# Nanobody design against a Thauera HdeA/HdeB family protein

The target was an HdeA/HdeB family protein from Thauera. Its site comprised two helical stretches and neighbouring loops, mixing hydrophobic and charged side chains.

Target sequence: MKIRPFVCSLALCLGLSAPNAGAEPAQGDEMERARCSGIIDLFVAADPALEKDEQALAAAQDRAYVFLMWAHGYLSGRDGIDFARRPLNQDGITALVGEIYAVCRNDEARLFLDAVKEIR

Starting nanobody (VHH): QGQLVESGGGLVQPGGSLRLSCADAGDISSIIYMAWYRQAPGKERELVARIDIRGKISYADFVKGRFTISRDNAKSTLYLQMNSLKPEDTAMYYCARRDYSNLNKIYWGQGTRVTVSA

Modelled complex:
Amino acid sequence: MKIRPFVCSLALCLGLSAPNAGAEPAQGDEMERARCSGIIDLFVAADPALEKDEQALAAAQDRAYVFLMWAHGYLSGRDGIDFARRPLNQDGITALVGEIYAVCRNDEARLFLDAVKEIR
Amino acid sequence: QGQLVESGGGLVQPGGSLRLSCADAGDISSIIYMAWYRQAPGKERELVARIDIRGKISYADFVKGRFTISRDNAKSTLYLQMNSLKPEDTAMYYCARRDYSNLNKIYWGQGTRVTVSA
């Protein structure tokens, strides 16, 4: 399956690609077990300034998008839906990536799900 | 965000060496990467070397083992050791920083001039 990047209304600050059709679905427990160290590695891999292999970049971005959308959904459920505060556009996703970096760098061994709860 | 101040440029003969320094007052914990770029007159700015948040180092192909990037966290300073310098290395050399506090911006220093002439 070729990676078929398509532009969607939700843009990852790192050059969003939609999940490609040949990617395996994430396993149900992958989100539950992801640690901040792995999320930071994923965001580094998804950064077009750092990764020059287009296929690896697109795959990392597709995967990062899953975590970002989950985090956005969690925060919206916790705080109430507010697209002025948390836009679903490139600027809003860029801000969310930065917030995740900030909480995850404090303790890289912690679970991603626990770290997201500390985003204000 | 910190301010970036480069130093260590100068005039050197071919085959010589220079060590560039970049003083960085910013918080190291927020760094995604730091890098050296260069720009020769009439050319576009190009990456020379980069060190990322995990310590992974990347060099441009033209470096060919002649340059070494490093960072001293205690001194908050990025270095570029430049050996076996060639006239085509003549350029302004810039320190760059990107951090997660502002993912849309690359912070640039003012640059330091390197001139390699026979």
């Amino acid at each position: 399956m070729k990676i078929r990047p398509f532009v969607c209304s939700l843009a990852l600050c790192l050059g969003l690609s939609a999940p490609n059709a040949g990617a395996e679905p994430a396993q149900g427990d992958e989100m539950e077990r992801a640690r901040c160290s792995g999320i930071i590695d994923l965001f580094v891999a998804a950064d077009p300034a750092l990764e020059k292999d287009e296929q690896a970049l697109a795959a990392a971005q597709d995967r990062a998008y899953v975590f970002l959308m989950w985090a956005h959904g969690y925060l919206s459920g916790r705080d109430g839906i507010d697209f002025a505060r948390r836009p679903l556009n490139q600027d809003g996703i860029t801000a969310l990536v930065g917030e995740i970096y900030a909480v995850c760098r404090n303790d890289e061994a912690r679970l991603f799900l626990d770290a997201v709860k500390e985003i204000r | 965000q910190g301010q970036l101040v480069e130093s260590g440029g100068g005039l050197v003969q071919p085959g010589g060496s220079l060590r560039l320094s970049c003083a960085d007052a910013g918080d190291i914990s927020s760094i995604i990467y730091m890098a050296w770029y260069r720009q020769a007159p009439g050319k576009e700015r190009e990456l020379v070397a980069r060190i990322d948040i995990r310590g992974k180092i990347s060099y441009a192909d033209f470096v060919k083992g002649r340059f070494t990037i490093s960072r001293d966290n205690a001194k908050s300073t990025l270095y570029l050791q430049m050996n076996s310098l060639k006239p085509e290395d003549t350029a302004m050399y810039y320190c760059a920083r990107r951090d997660y506090s502002n993912l849309n911006k690359i912070y640039w220093g003012q640059g330091t001039r390197v001139t390699v002439s026979a």

All structures and effects on binding were computational judgements of a modelled interface, not measurements. Numbering runs sequentially along each chain, without an antibody scheme.

At the start, binder Tyr33, Arg50, Asp52 and Arg98 met the target loop carrying Asp47, Ala49 and Leu50. Binder Ile53 and Arg54 lay against target Ile40, while binder Ile32, Tyr100 and Leu103 covered the target's helical face from Thr94 to Arg105. Each step made one or two swaps in the template, meaning the best design so far.

Step 1. Together, p.Ile53Glu in CDR2 and p.Asn104Ala in CDR3 were predicted to be deleterious, and the template stayed. Binder Ile53 had rested against target Ile40 and Arg105, whereas Asn104 only grazed target Thr94. The variant could not be placed reliably. A charge beside a hydrophobic patch was a plausible cause, though neither swap was tested alone.

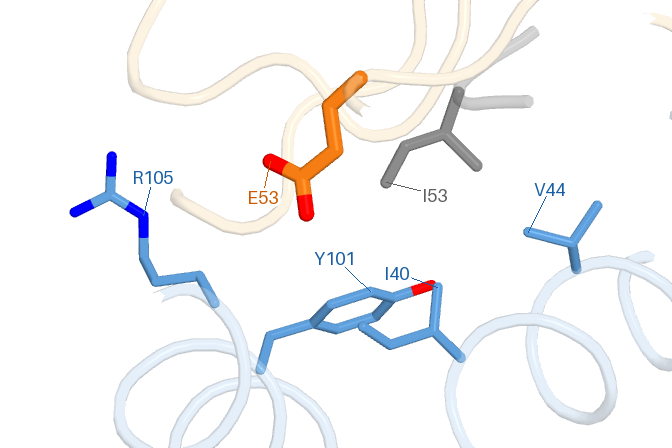
The p.Ile53Glu swap, with the old side chain in gray, the new one in orange and target Ile40, Val44, Tyr101 and Arg105 in blue. These views use one predicted model apiece and draw its polar contacts as dashes; the text follows the consensus of the predictions, so the two can differ.

Step 2. The CDR2 swap p.Asp52Tyr was expected to reduce affinity sharply and was dropped. Binder Asp52 had lain against target Leu50. No dependable pose emerged with tyrosine, so crowding by its much larger ring remained a conjecture.

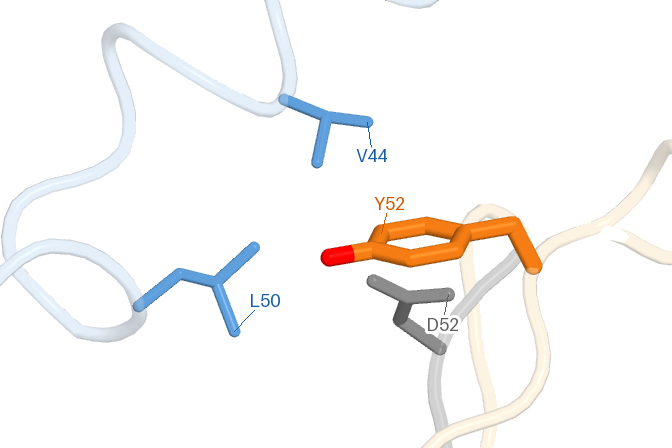
The p.Asp52Tyr swap beside target Val44 and Leu50.

Step 3. In CDR2, p.Arg50Phe was predicted to be beneficial and entered the template. Arginine had hydrogen-bonded to the backbone of target Ala49 and Leu50, but sat near the like charge of target Lys52. Phenylalanine lay against target Val44 and Leu50, and the pose shifted. Binder Tyr33 gained a hydrogen bond to target Asp47, and framework Tyr37 one to the target Ala49 backbone, while binder Arg54 lost its salt bridge to target Glu108. A hydrophobic ring probably suited this patch better than a charge.

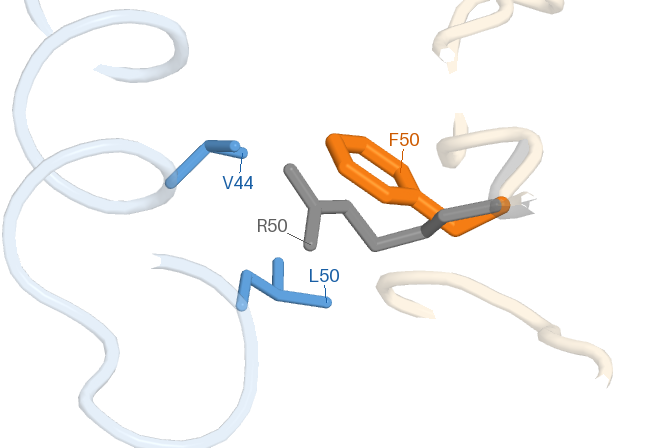
The p.Arg50Phe swap near target Val44 and Leu50, with the old binder laid onto the new pose.

Step 4. The CDR3 pair p.Arg98Glu and p.Tyr100Ile was predicted to be strongly deleterious and was discarded. A salt bridge to target Asp47 gave way to two neighbouring negative charges, and binder Tyr33 lost its hold on that aspartate as the pose moved. Isoleucine kept tyrosine's packing partners but not its hydrogen bond to target Arg105. Repulsion seemed a likely contributor, though it was not isolated.

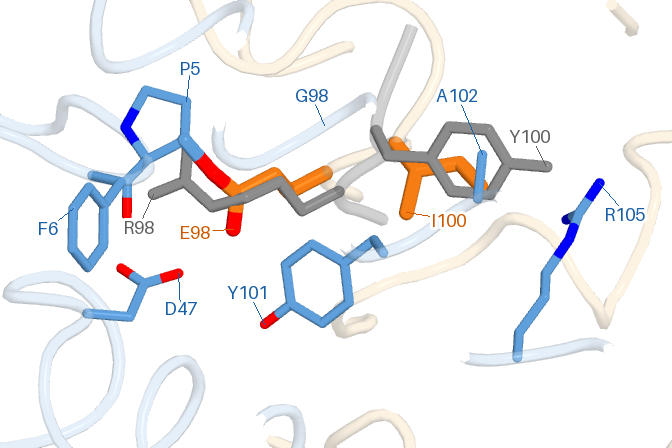
The p.Tyr100Ile and p.Arg98Glu swaps, with target residues including Asp47, Tyr101, Ala102 and Arg105.

Step 5. Lower affinity was expected from p.Ile32Val in CDR1 with p.Arg98Met in CDR3, so neither was carried forward. Valine still met target Tyr101, but uncharged methionine only brushed target Asp47. The lost salt bridge was the more visible change and may have explained the cost.

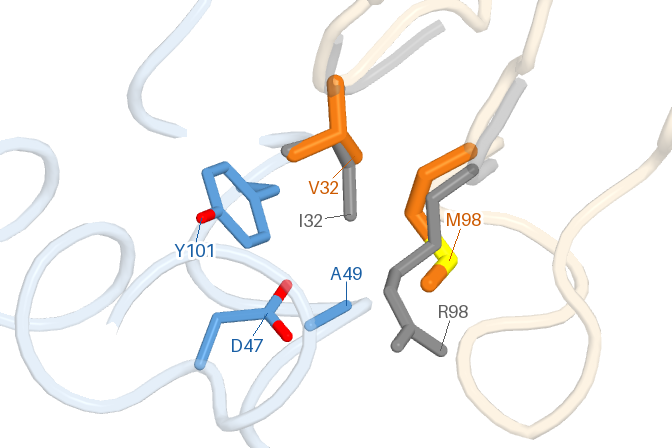
The p.Arg98Met and p.Ile32Val swaps with target Asp47, Ala49 and Tyr101.

Step 6. Combining p.Tyr33Arg in CDR1 with p.Arg54Lys in CDR2 was predicted to be highly deleterious, leaving the template unchanged. Tyrosine had engaged target Asp47 and Leu50, while the original arginine had bonded to the target Ser37 backbone and paired with target Asp41. Both patches may have been disturbed, but the variant gave no trustworthy pose to show how.

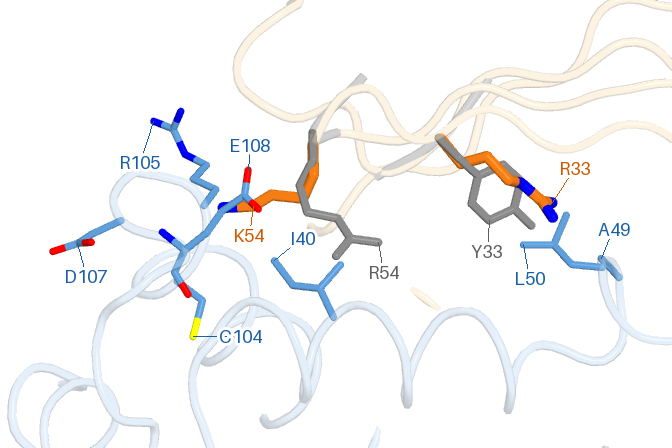
The p.Arg54Lys and p.Tyr33Arg variant laid onto the earlier pose, near target Ile40, Ala49, Leu50 and Glu108.

Step 7. The reversion p.Phe50Arg, with p.Asn104Ser, was expected to reduce affinity and was set aside. Arginine regained its bonds to the target loop's backbone but did not pack against target Val44, and binder Tyr33 and Tyr37 lost their hydrogen bonds in the shifted pose. Serine, like asparagine, hardly reached target Thr94. The result largely mirrored step 3.

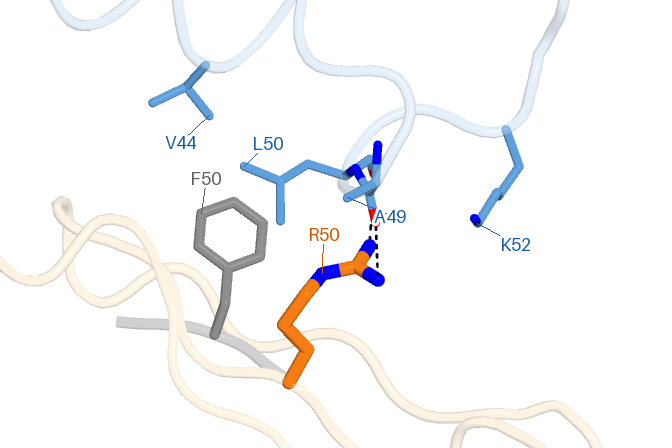
The p.Phe50Arg swap among target Val44, Ala49, Leu50 and Lys52.

Step 8. Two CDR2 swaps, p.Arg54Ala and p.Lys56Asn, were predicted to be deleterious and were not kept. Both original side chains had formed salt bridges with target Asp41. Asparagine offered it a hydrogen bond instead, while alanine merely skimmed target Glu108. Binder Asp52 now lay near target Asp41, suggesting repulsion with little positive charge left to offset it.

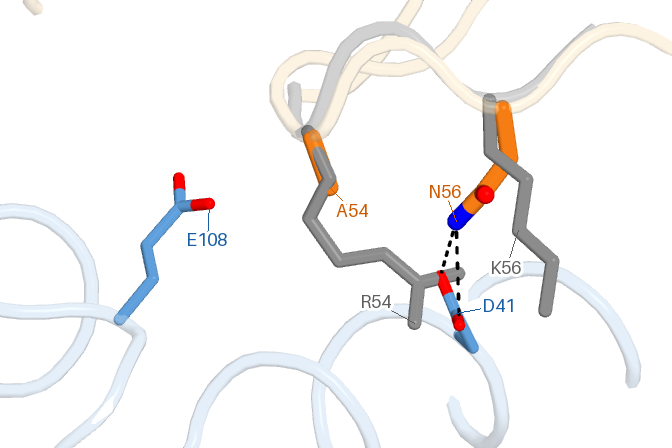
The p.Arg54Ala and p.Lys56Asn swaps near target Asp41 and Glu108, with the old binder laid onto the new pose.

Step 9. On its own, p.Leu103Ser in CDR3 was expected to reduce affinity, and the template stood. Leucine had covered target Thr94 and Val97. Serine hydrogen-bonded to the backbone of that threonine, which apparently did not repay the lost hydrophobic contact.

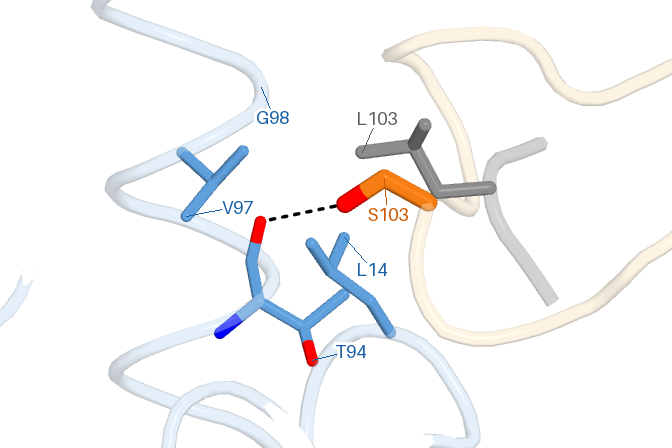
The p.Leu103Ser swap with target Leu14, Thr94, Val97 and Gly98.

Step 10. The prediction for p.Tyr100Arg in CDR3 was neutral, and the swap was not adopted. Tyrosine had lain along target Tyr101, Ala102 and Arg105, hydrogen-bonding to the last. Arginine settled against target Gly98 and Ala102, and binder Ile106 picked up target Ala49. The aromatic ring therefore seemed replaceable despite its broad contact.

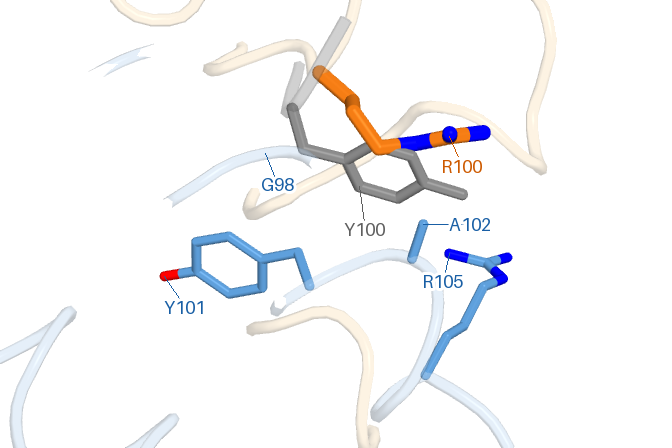
The p.Tyr100Arg swap beside target Gly98, Tyr101, Ala102 and Arg105.

Step 11. A deleterious effect was predicted for p.Phe50Gly, which was dropped. Glycine made no lasting contact where the ring had covered target Val44 and Leu50. The pose shifted, and although binder Asp52 reached target Leu50, the hydrogen bonds from binder Tyr33 and Tyr37 disappeared. This suggested that the ring also helped position its neighbours against the loop.

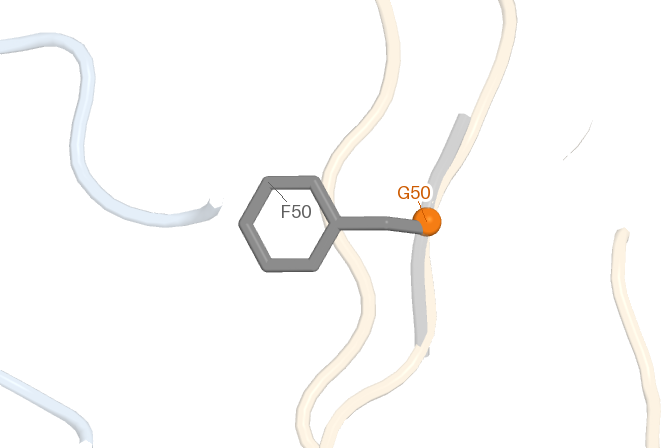
The p.Phe50Gly swap, with the old binder laid onto the new pose and no target residue close enough to draw.

Step 12. Pairing p.Phe50Leu with p.Leu103Phe was expected to reduce affinity greatly, and both were discarded. The new leucine reached target Leu50 but not Val44. The new phenylalanine kept target Thr94 and Val97 and added Tyr101, while binder Tyr100 lost its hydrogen bond to target Arg105. These modest changes did not explain so large a setback.

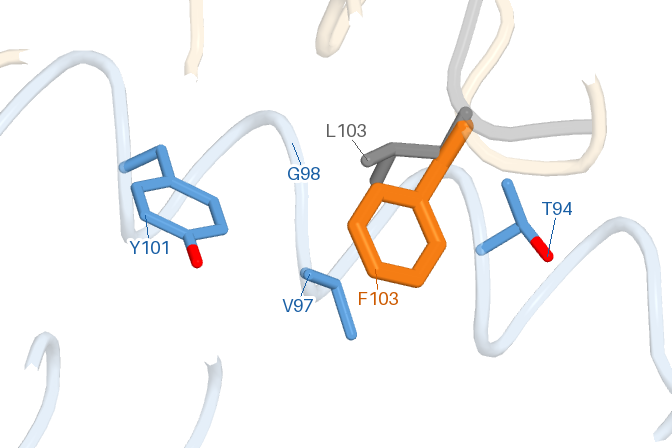
The p.Leu103Phe swap with target Thr94, Val97, Gly98 and Tyr101.

Step 13. Jointly, p.Arg54Asn and p.Asn104Tyr were predicted to be neutral, so the template was retained. Binder Asn54 preserved the bond to the target Ser37 backbone and hydrogen-bonded to target Asp41, which lost its salt bridges from binder positions 54 and 56. Binder Tyr104 bonded to target Asp91 and leaned on Thr94. Either a neutral polar residue sufficed at position 54, or gains in CDR3 masked a loss.

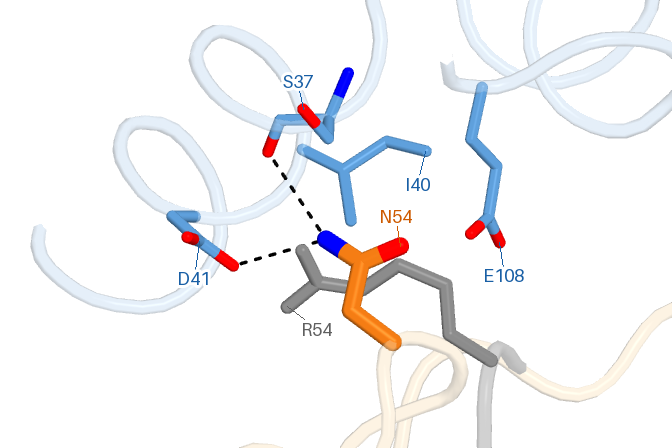
The p.Arg54Asn swap near target Ser37, Ile40, Asp41 and Glu108.

Step 14. With p.Leu103His, affinity was expected to fall, and leucine stayed. Histidine made only glancing contact with target Thr94 and Ala95 and left Val97, while binder Tyr100 stopped packing against target Arg105. As with serine, a more polar side chain seemed a poor match for this patch.

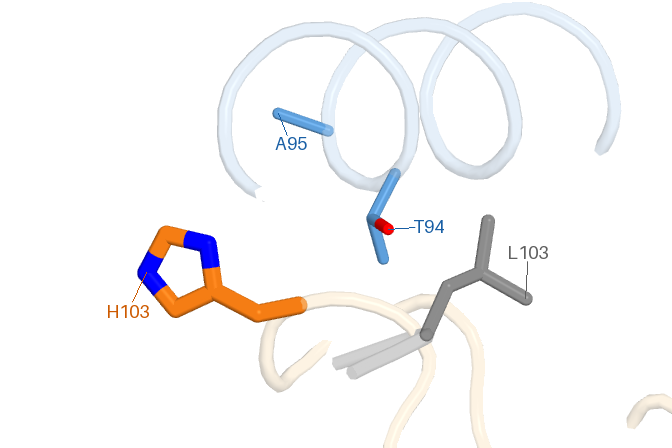
The p.Leu103His swap near target Thr94 and Ala95, with the old binder laid onto the new pose.

Step 15. The single swap p.Arg98Tyr was predicted to be strongly deleterious and was rejected. Tyrosine scarcely met target Asp47 and could not replace the salt bridge. The pose moved, and binder Tyr33 and Tyr37 lost their hydrogen bonds to the target loop. Alongside steps 4 and 5, this pointed to the charge pair as an anchor.

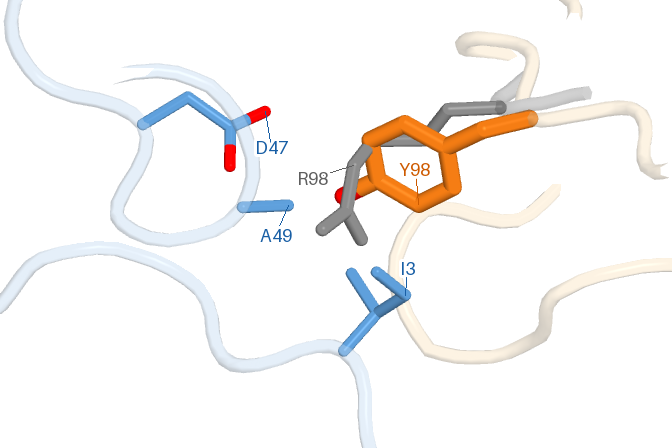
The p.Arg98Tyr swap with target Ile3, Asp47 and Ala49.

Step 16. Together, p.Ile32Val and p.Tyr100Asn were expected to enhance affinity, and both joined the template. Valine stayed against target Tyr101, while asparagine traded tyrosine's contacts for packing and a backbone hydrogen bond at target Gly98. Elsewhere, the binder Ile31 backbone bonded to target Arg105, binder Ile53 reached target Tyr101, and binder Asn104 bonded to target Thr94. Smaller side chains may have let the loops settle closer, but neither swap could be credited alone.

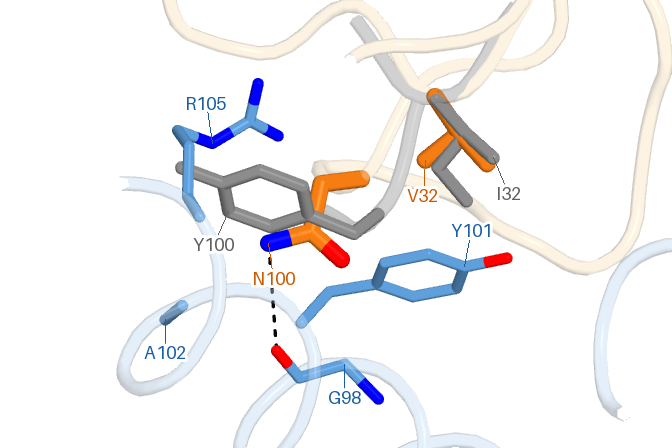
The p.Tyr100Asn and p.Ile32Val swaps beside target Gly98, Tyr101, Ala102 and Arg105.

Step 17. The CDR2 pair p.Ile53Leu and p.Lys56Arg was predicted to be strongly beneficial and was kept. Leucine held target Ile40 and Arg105 but gave up Tyr101. Arginine preserved the salt bridge to target Asp41 and also packed against it. Binder Asp52 now met target Val44, and binder Arg54 regained its salt bridge to target Glu108. A snugger fit across CDR2 was a plausible reason, with each swap's share unknown.

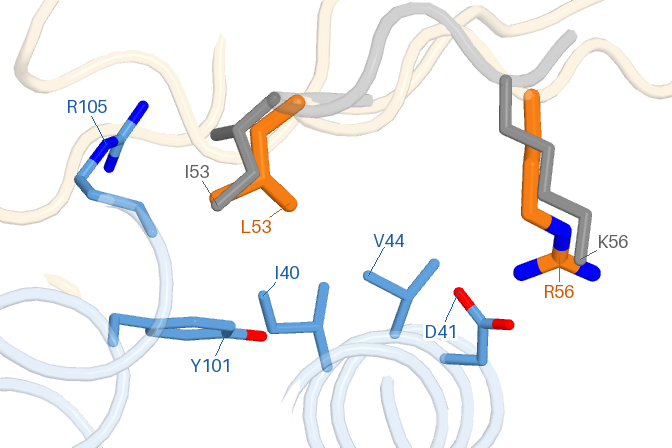
The p.Ile53Leu and p.Lys56Arg swaps among target Ile40, Asp41, Val44, Tyr101 and Arg105.

The best design came from step 17 and carried p.Ile32Val, p.Arg50Phe, p.Ile53Leu, p.Lys56Arg and p.Tyr100Asn. It was predicted to bind far better than the start, with a confidently modelled interface.

Final sequence: QGQLVESGGGLVQPGGSLRLSCADAGDISSIVYMAWYRQAPGKERELVAFIDLRGRISYADFVKGRFTISRDNAKSTLYLQMNSLKPEDTAMYYCARRDNSNLNKIYWGQGTRVTVSA

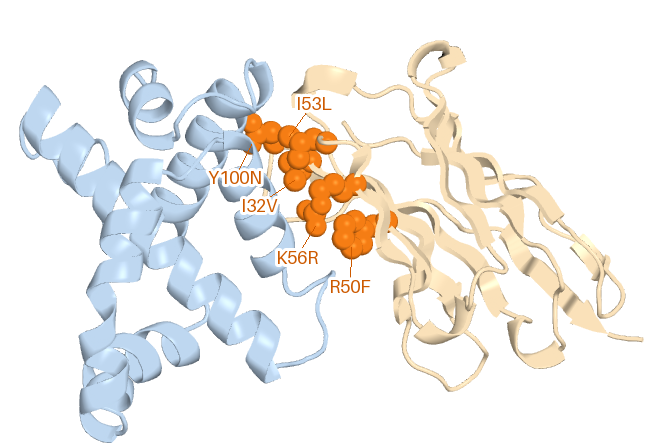
The whole final complex, with the target in pale blue, the binder in pale orange and side chains that differ from the start as orange spheres.

At the target loop, the predictions favored an aromatic ring at binder position 50, covering target Val44 and Leu50, and arginine at 98, paired with target Asp47. Hydrogen bonds from binder Tyr33 and Tyr37 accompanied that arrangement. Along the helices, they favored leucine at binder position 103 against target Thr94 and Val97. Evidence from paired swaps also supported an aliphatic residue at 53 against target Ile40, hydrogen-bond donors (best as arginines) at 54 and 56 around target Asp41, and the compact combination of binder Val32 and Asn100 near target Tyr101 and Gly98.

On the binder, the predictions argued against losing Arg98, putting arginine or glycine at 50, tyrosine at 52, or a polar residue at 103. Glutamate at 53, arginine at 33, alanine at 54 and leucine at 50 with phenylalanine at 103 were also disfavored, though only as parts of double swaps.